# Shaping a nanobody to a mycobacterial HIT protein

An aspartate sits in a loop of prolines and greasy side chains, an acidic point in an otherwise nonpolar stretch. The loop belongs to our target, a HIT domain-containing protein from Mycobacterium, and the sequence shown may be just one domain of it. Every structure and outcome here is a computed prediction of the interface, and none has been tested by experiment.

Target: MSESCVLCRTRDGGVPLPKVYKDDLVFAIDVPPDMPFYLGPVHFLVIPNKHVPSALYLTDDDAALAGRLFAVAAKLAREKGIANTGFRLVTNAGPDANQTVFHFHLHCIGGRKLRDEC

Starting nanobody (VHH): QVQLQESGGGLVQAGGSLRLSCAASGNIISRYPTGWYRQAPGKERELVASIYIRGTIGYADSVKGRFTISRDNAKNTVYLQMNSLKPEDTAVYYCAALDPRTGNLFDFLQGKVDYWGQGTQVTVSS

The two are predicted to dock like this:
């Protein structure tokens, strides 16, 4: 377990950020609405329990994990009322993608019309 | 210039209670994410309670149900009510605030914040 990884610490309850979902493979958190990277009105992260630095480090052995990440994102999207209006899933890998936390996380963003840019 | 000052620390027996206060200069308590960190001897600082600009509150599992963060915007003060204290709660407690224009959620959670108080010692005897 990496004590320096903020998402590992969040998984383990070591930081004050409420989890909105947890199972044997993944967990999810809501992004607080008034933080700089909040893109809501619906914005949450789905995160593997396993410390995977980015999408670049997923392998075929992680197929069940990868499927669970997307399935949980869809489940939470339905619960949060954005299934019919749509949502965007984003993960950043590397410096050109502005990755600053090196534990894979899948953003789910919705609840408004999203722009068509990267 | 923003300044943060903690008070209310002390020695207390296990099972007891203390209330910490963090007085801020200026009108920042309603505008900046604010939290309580603690640092036990030989350990890294850890964020145990947070309150965000719009009032969302979070707690680390180690204190959930025992600690309550609150704020009084008129007094520019954040509080930490600590109940059912345990010897492992012994630490220096720091109030901290992050300027949301220059920092993000992970900066706040990792202790990369703009303003720190001087700290107040809490000692819980068994």
């Amino acid at each position: 377990m990496s004590e320096s990884c903020v998402l590992c610490r969040t998984r383990d309850g070591g930081v004050p950020l409420p989890k909105v979902y947890k199972d044997d493979l993944v967990f999810a958190i809501d992004v607080p609405p008034d933080m700089p990277f909040y893109l809501g009105p619906v914005h949450f992260l789905v995160i593997p329990n396993k410390h995977v630095p980015s999408a670049l480090y997923l392998t075929d052995d992680d197929a069940a994990l990868a499927g669970r990440l997307f399935a949980v994102a869809a489940k939470l999207a339905r619960e949060k009322g954005i299934a019919n209006t749509g949502f965007r899933l984003v993960t950043n890998a590397g410096p050109d993608a502005n990755q600053t936390v090196f534990h894979f996380h899948l953003h789910c963003i919705g609840g408004r019309k999203l722009r068509d840019e990267c | 210039q923003v300044q943060l000052q903690e008070s209310g620390g002390g020695l207390v027996q296990a099972g007891g209670s203390l209330r910490l206060s963090c007085a801020a200069s200026g009108n920042i308590i309603s505008r900046y994410p604010t939290g309580w960190y603690r640092q036990a001897p030989g350990k890294e600082r850890e964020l145990v309670a947070s309150i965000y600009i719009r009032g969302t509150i979070g707690y680390a599992d180690s204190v959930k149900g025992r600690f309550t963060i609150s704020r009084d915007n008129a007094k520019n003060t954040v509080y930490l009510q600590m109940n059912s204290l345990k010897p492992e709660d012994t630490a220096v407690y720091y109030c901290a605030a992050l300027d949301p224009r220059t920092g993000n959620l992970f900066d706040f959670l990792q202790g990369k914040v703009d303003y720190w108080g001087q700290g107040t010692q809490v000692t819980v005897s068994s």

Numbering runs sequentially along each chain and follows no antibody scheme. The aspartate is the target's D34. The nanobody's CDR2 and CDR3 meet the loop around it, CDR3 also reaches the target's helical V6, and framework residues lie along a second target loop at G13 to P16.

All mutations are in the nanobody. Each variant is built on and compared with the reference, the best design so far, which is initially the starting sequence.

## 1. P100L and F106K

Both mutations fall in CDR3. P100 only grazes the target's D34 and P36, while F106 nestles among its V6, L7, F37 and V101.

Predicted affinity decreases, and the variant is dropped. The model cannot place it with confidence, so its contacts are unknown. Lysine plausibly suits this hydrophobic patch poorly, since its charge would shed water without finding a partner. Losing the proline may also loosen CDR3.

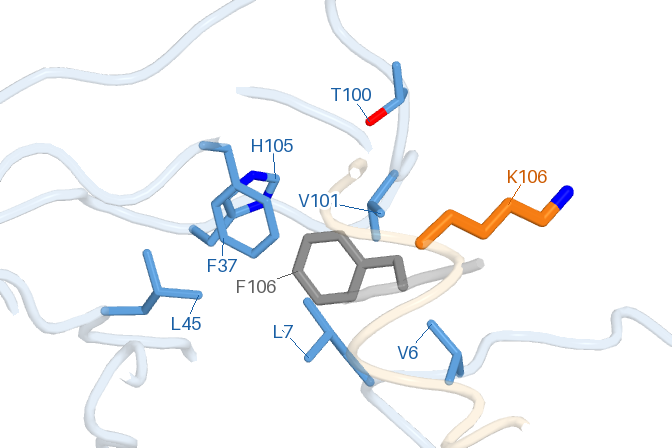
F106K beside the target's V6, L7, F37 and V101, with the old side chain in gray, the new one in orange and target residues in blue. These views use one predicted model apiece and draw its polar contacts as dashes; the description keeps to bonds found in a majority of the models.

## 2. Y52M, I57M and Q110V

In CDR2, Y52 lies against the target's P32, D34 and M35, and I57 brushes its P18. Q110 in CDR3 rests on the target's V6.

The variant comes out far behind in the prediction, with no reliable binding geometry, and the reference stays. Valine might seem a natural neighbor for V6, but its branched shape also restricts the backbone. With the two methionines arriving alongside it, no single mutation can be blamed.

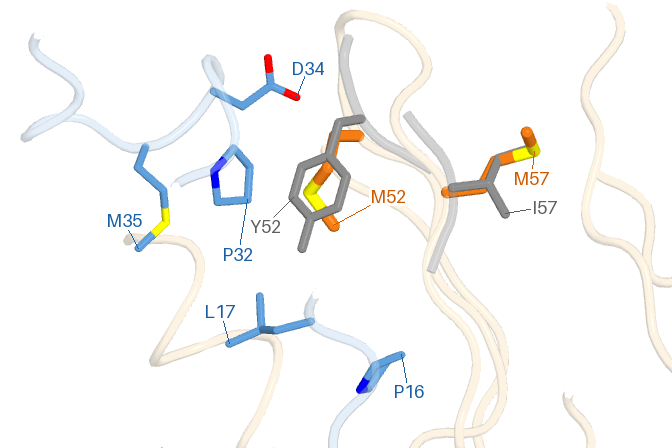
Y52M and I57M near the target's P16, L17, P32, D34 and M35.

## 3. Y52E and F106L

This variant replaces two aromatics: Y52, beside the target's D34, and F106, in the patch around the target's V6 and F37.

By the model, it is much less likely to bind, and it is set aside without a dependable pose. Glutamate would put a negative charge next to D34, which suggests repulsion. Leucine stays hydrophobic but may fill the patch less well than a broad ring.

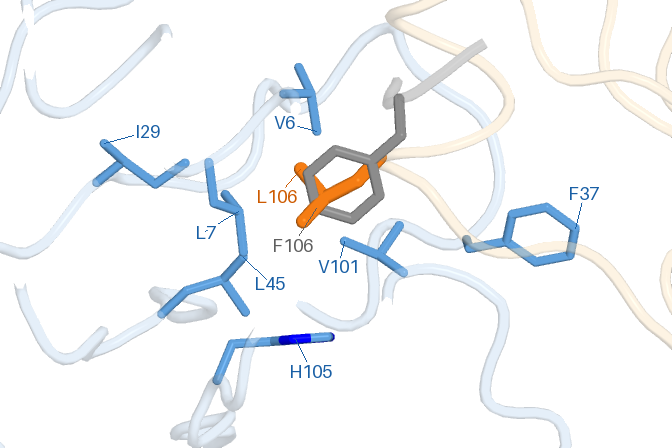
F106L among the target's V6, L7, F37 and V101.

## 4. S50D, G58K and N104S

S50 in CDR2 touches the target's P16 and hydrogen bonds to its backbone. G58 skims the target's P16 and P18, and N104 in CDR3 leans on its F37.

Together the mutations are predicted to diminish binding sharply, and none is kept. No trustworthy complex emerges. One possibility is crowding, because two small residues facing the target's prolines become larger and charged.

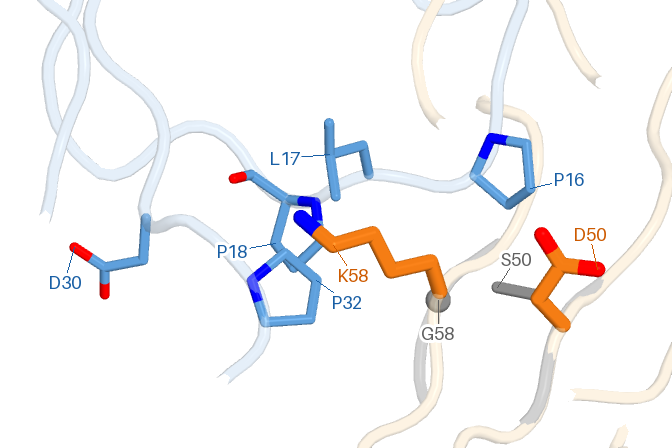
G58K and S50D, overlaid on the reference pose near the target's P16, L17 and P18.

## 5. Y52R, G58M and L109W

Y52 contacts the target from P32 to M35, G58 lies lightly against its P16 and P18, and L109 in CDR3 touches its V6.

Predicted affinity falls steeply, so the reference is unchanged. The variant's placement is uncertain. Arginine could in principle pair with the target's D34, but any such benefit fails to rescue this combination. The added bulk at 58 and 109 may be hard to accommodate.

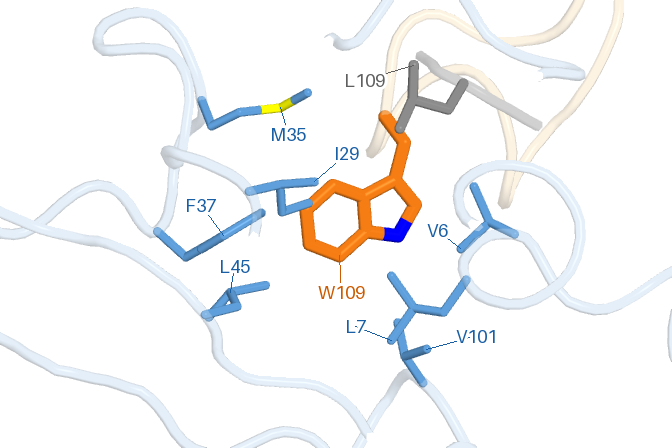
L109W near the target's V6, L7, M35 and F37.

## 6. Y59V and N104Y

Y59 in CDR2 makes only glancing contact with the target's V15 and P16. N104 sits against the target's F37.

The model scores this variant below the reference, and it is discarded. A tyrosine at 104 might be expected to stack with F37, but there is no credible pose to support that idea. The ring may not fit, or valine may support the CDR2 strand differently.

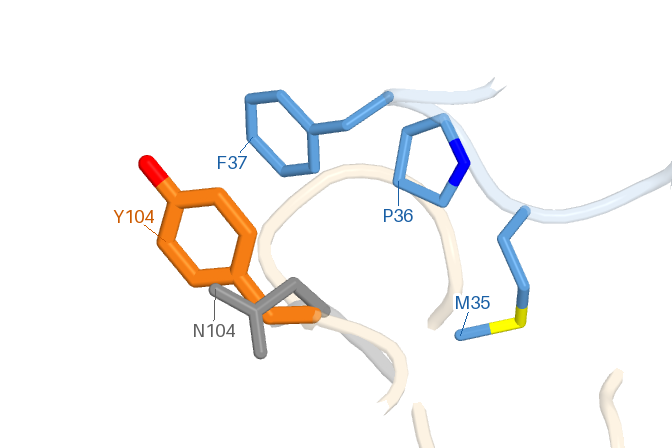
N104Y beside the target's M35, P36 and F37.

## 7. S50K and R54Y

S50 hydrogen bonds to the backbone of the target's P16. R54 in CDR2 lies against the target's D34 and bonds to it through its own backbone.

The variant is far less likely to bind, according to the model, and goes no further. Its contacts cannot be read reliably. Tyrosine could keep a backbone bond, but it removes a positive charge near D34, while lysine may be too long for the space beside P16.

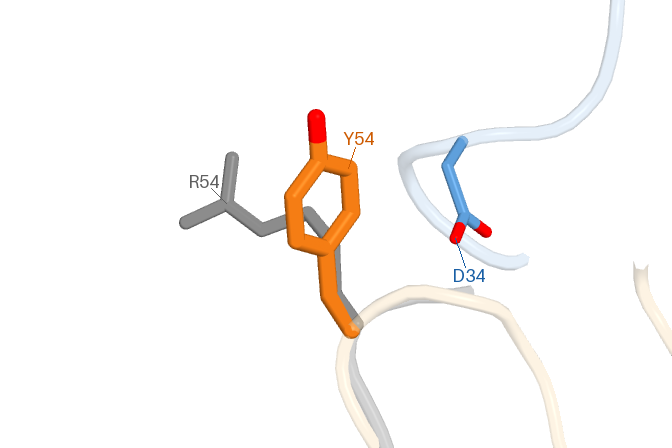
R54Y, overlaid on the reference pose next to the target's D34.

## 8. Y52G, T56S and L105A

Y52 covers the target's P32, D34 and M35, whereas T56 in CDR2 has no lasting contact. L105 in CDR3 sits among the target's L17, P32, M35 and F37.

Predicted affinity increases, and this variant becomes the reference. The pose shifts. G52 now only grazes the target's D34, but A105 rests against it. S56 hydrogen bonds to the D34 side chain through both its backbone and its hydroxyl, and also bonds to the D34 backbone.

Unchanged residues join in. The backbone of G55 bonds to D34, R54 bonds to the backbone of the target's P33, and framework D61 forms a salt bridge with the target's K19. Some packing is lost: the nanobody's P33, I53 and N104 no longer press against the target's M35, D34 and F37, respectively.

A likely explanation is that trimming bulky side chains lets CDR2 close around the aspartate. A carboxylate taken out of water needs hydrogen bond donors, and this loop supplies them. The credit belongs to the three mutations as a set.

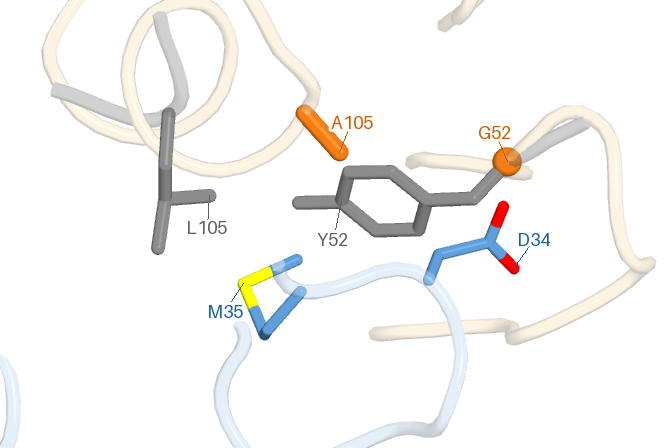
L105A and Y52G near the target's D34 and M35, with the two designs superimposed.

## 9. G52D and Y59F

G52 lies at the edge of the target's D34, and Y59 just reaches its P16.

This pair is predicted to weaken binding greatly and is not retained. The model settles on no convincing pose. As with glutamate earlier, an acid at 52 could repel D34, and any side chain would take up the room glycine leaves. Y59F removes only a hydroxyl, though its effect is not isolated.

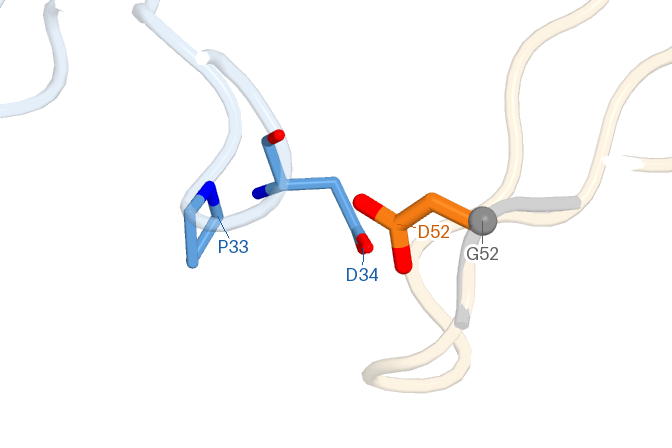
G52D, overlaid on the reference pose by the target's P33 and D34.

## 10. I53P and K112R

I53 in CDR2 donates a backbone hydrogen bond to the target's D34. K112 in CDR3 makes no persistent contact with the target.

The variant comes out ahead in the prediction, and both mutations are carried forward. Proline has no backbone NH, so P53 gives up the bond and merely brushes D34, while R112 stays off the target. The contacts do not explain the gain. Perhaps proline holds the CDR2 turn in a shape that suits the remaining bonds.

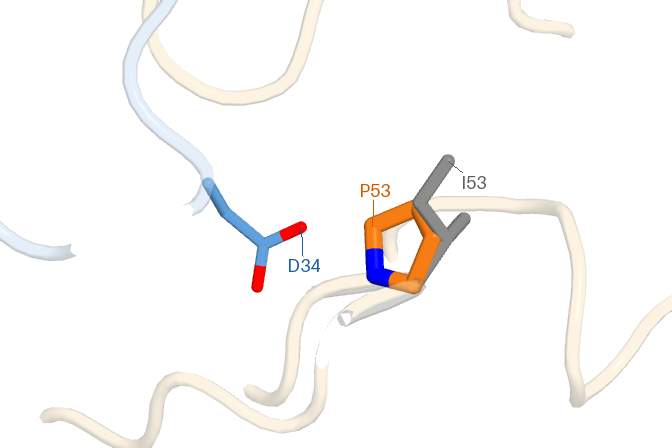
I53P next to the target's D34.

## 11. I57T and L98I

In the current reference, neither I57 in CDR2 nor L98 in CDR3 touches the target consistently.

The model scores the variant far below the reference and cannot position it reliably, so it is dropped. No lost contact accounts for this. Position 57 directly follows S56, so a change there might disturb the turn that holds the target's D34.

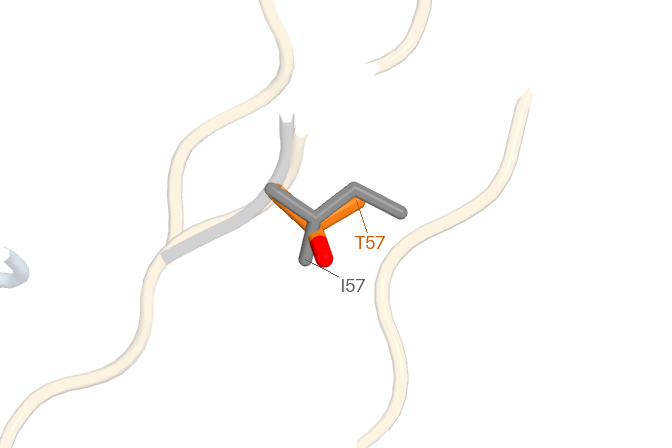
I57T, overlaid on the reference pose, with no target residue close enough to be drawn.

## 12. I28S and L98I

L98I returns, now paired with a mutation in CDR1. Neither I28 nor L98 has a stable contact with the target.

The combination is predicted to boost binding and becomes the new reference. S28 and I98 also stay clear of the target, so any effect is presumably indirect. Since L98I is tolerated here, I57T is the likelier cause of the previous loss, although I28S could be compensating.

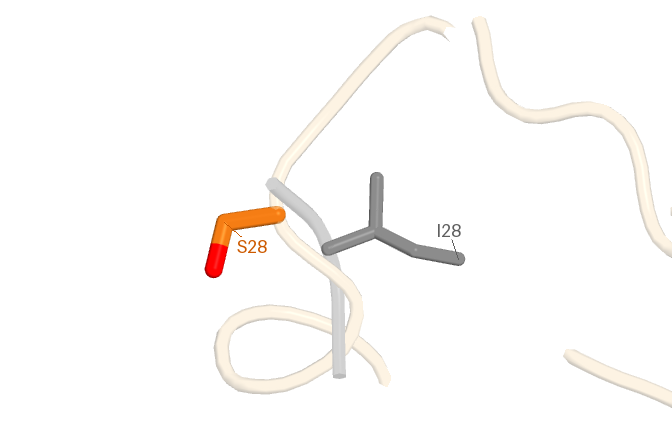
I28S, with no target residue near enough to appear.

## 13. P53H and N104I

P53 touches the target's D34 lightly, and N104 now lies against the target's P36.

Predicted affinity drops a long way, and the reference stands. No well-defined complex is found. Histidine restores a backbone NH but gives up the rigidity of proline, and isoleucine puts a branched, nonpolar group into CDR3. Either could distort its loop.

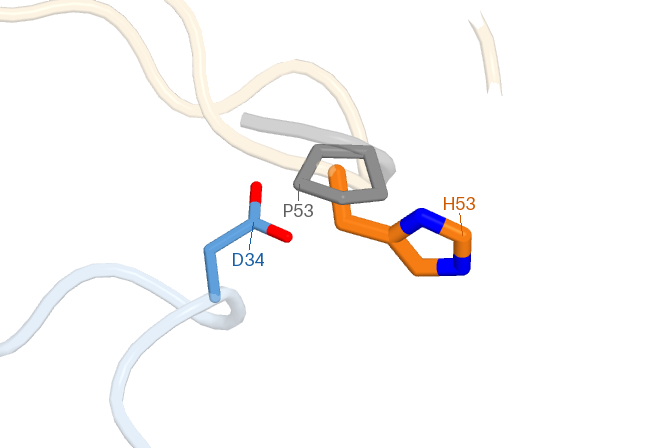
P53H, overlaid on the reference pose beside the target's D34.

## 14. S50Q and Y59Q

S50 now only skims the target's P16, while Y59 grazes its V15 and P16.

This variant falls behind in the prediction and is not adopted. It does have a readable pose: Q50 presses against P16, Q59 still brushes it, and the nanobody's L109 gains contact with the target's V15. Extra contact evidently need not improve the prediction. Polar amides may be poorly satisfied against this nonpolar stretch.

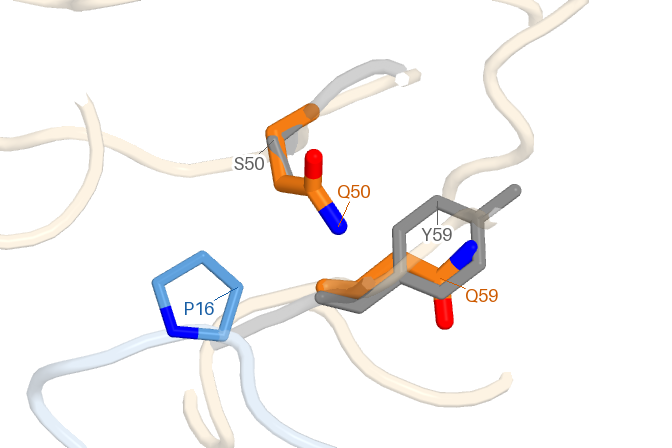
S50Q and Y59Q near the target's P16.

## 15. S50V, R54K and Q110W

S50 is marginally in touch with the target's P16. R54 lies along the target's P33 and D34, bonding to the P33 backbone and, through its own backbone, to D34. Q110 rests on the target's V6, and its backbone bonds to the target's R9.

By the model, binding becomes much less likely, and the reference is retained. The pose is unresolved. Lysine keeps the charge but may not reproduce arginine's hydrogen bond geometry, and tryptophan could crowd the target's helix. Valine's share is unknown.

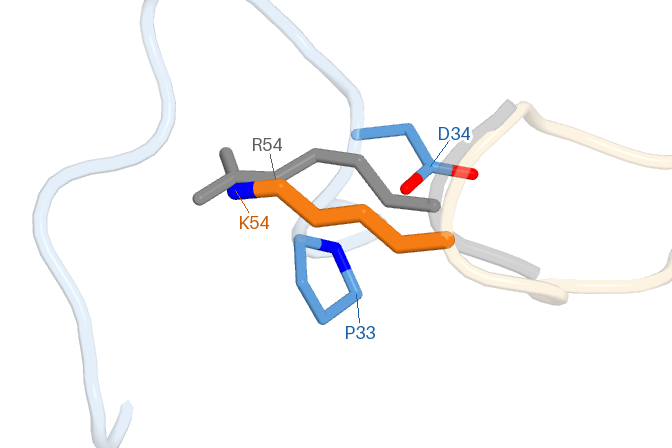
R54K beside the target's P33 and D34.

## 16. G58P and F106T

G58 sits just within reach of the target's P16. F106 is surrounded by the target's V6, M35, P36, F37 and V101.

These mutations are predicted to diminish binding severely, leaving no dependable pose, and are not kept. Threonine would probably leave much of the hydrophobic patch uncovered, and proline could disrupt the CDR2 strand.

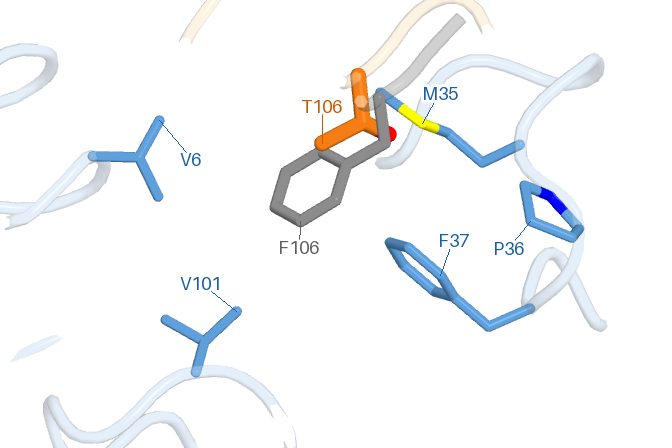
F106T among the target's V6, M35, P36, F37 and V101.

## The resulting design

The best design overall is variant 12, which carries I28S, Y52G, I53P, T56S, L98I, L105A and K112R. It comes out far ahead of the starting nanobody in the prediction, and its interface is modelled with confidence.

Final nanobody: QVQLQESGGGLVQAGGSLRLSCAASGNSISRYPTGWYRQAPGKERELVASIGPRGSIGYADSVKGRFTISRDNAKNTVYLQMNSLKPEDTAVYYCAAIDPRTGNAFDFLQGRVDYWGQGTQVTVSS

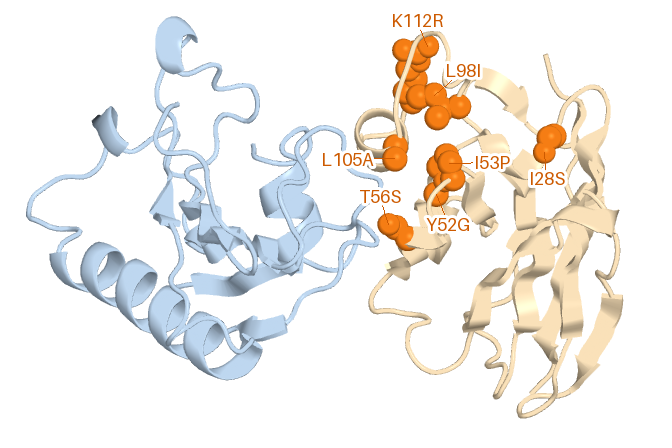
The whole final complex, with the target in pale blue, the nanobody in pale orange and the side chains that differ from the start as orange spheres.

## What this target wants

The predictions favor a compact CDR2 turn that surrounds the target's D34 with hydrogen bond donors: the backbones of R54, G55 and S56, and the S56 hydroxyl. Small residues at nanobody positions 52 and 105 appear to make room, proline at 53 may steady the turn, and arginine at 54 reaches the backbone of the target's P33.

Around this polar center, the model favors hydrophobic cover. The nanobody's F106 lies among the target's V6, M35, P36, F37 and V101, and L109 meets the target's P16, L17 and M35. N104 rests on the target's P36, and Q110 contacts its V6 and R9. The framework contributes too, with L47 against the target's P16 and the acidic D61 bonding to its G13 and pairing with its K19.

The predictions argue against an acid at nanobody position 52, larger side chains at 50 and 58, and loss of the aromatic ring at 106. Replacing R54, I57, Y59, N104 or Q110 also appears only in variants predicted to bind less well. Every variant combines mutations, so these cautions are patterns across the series, and no single position is tested alone.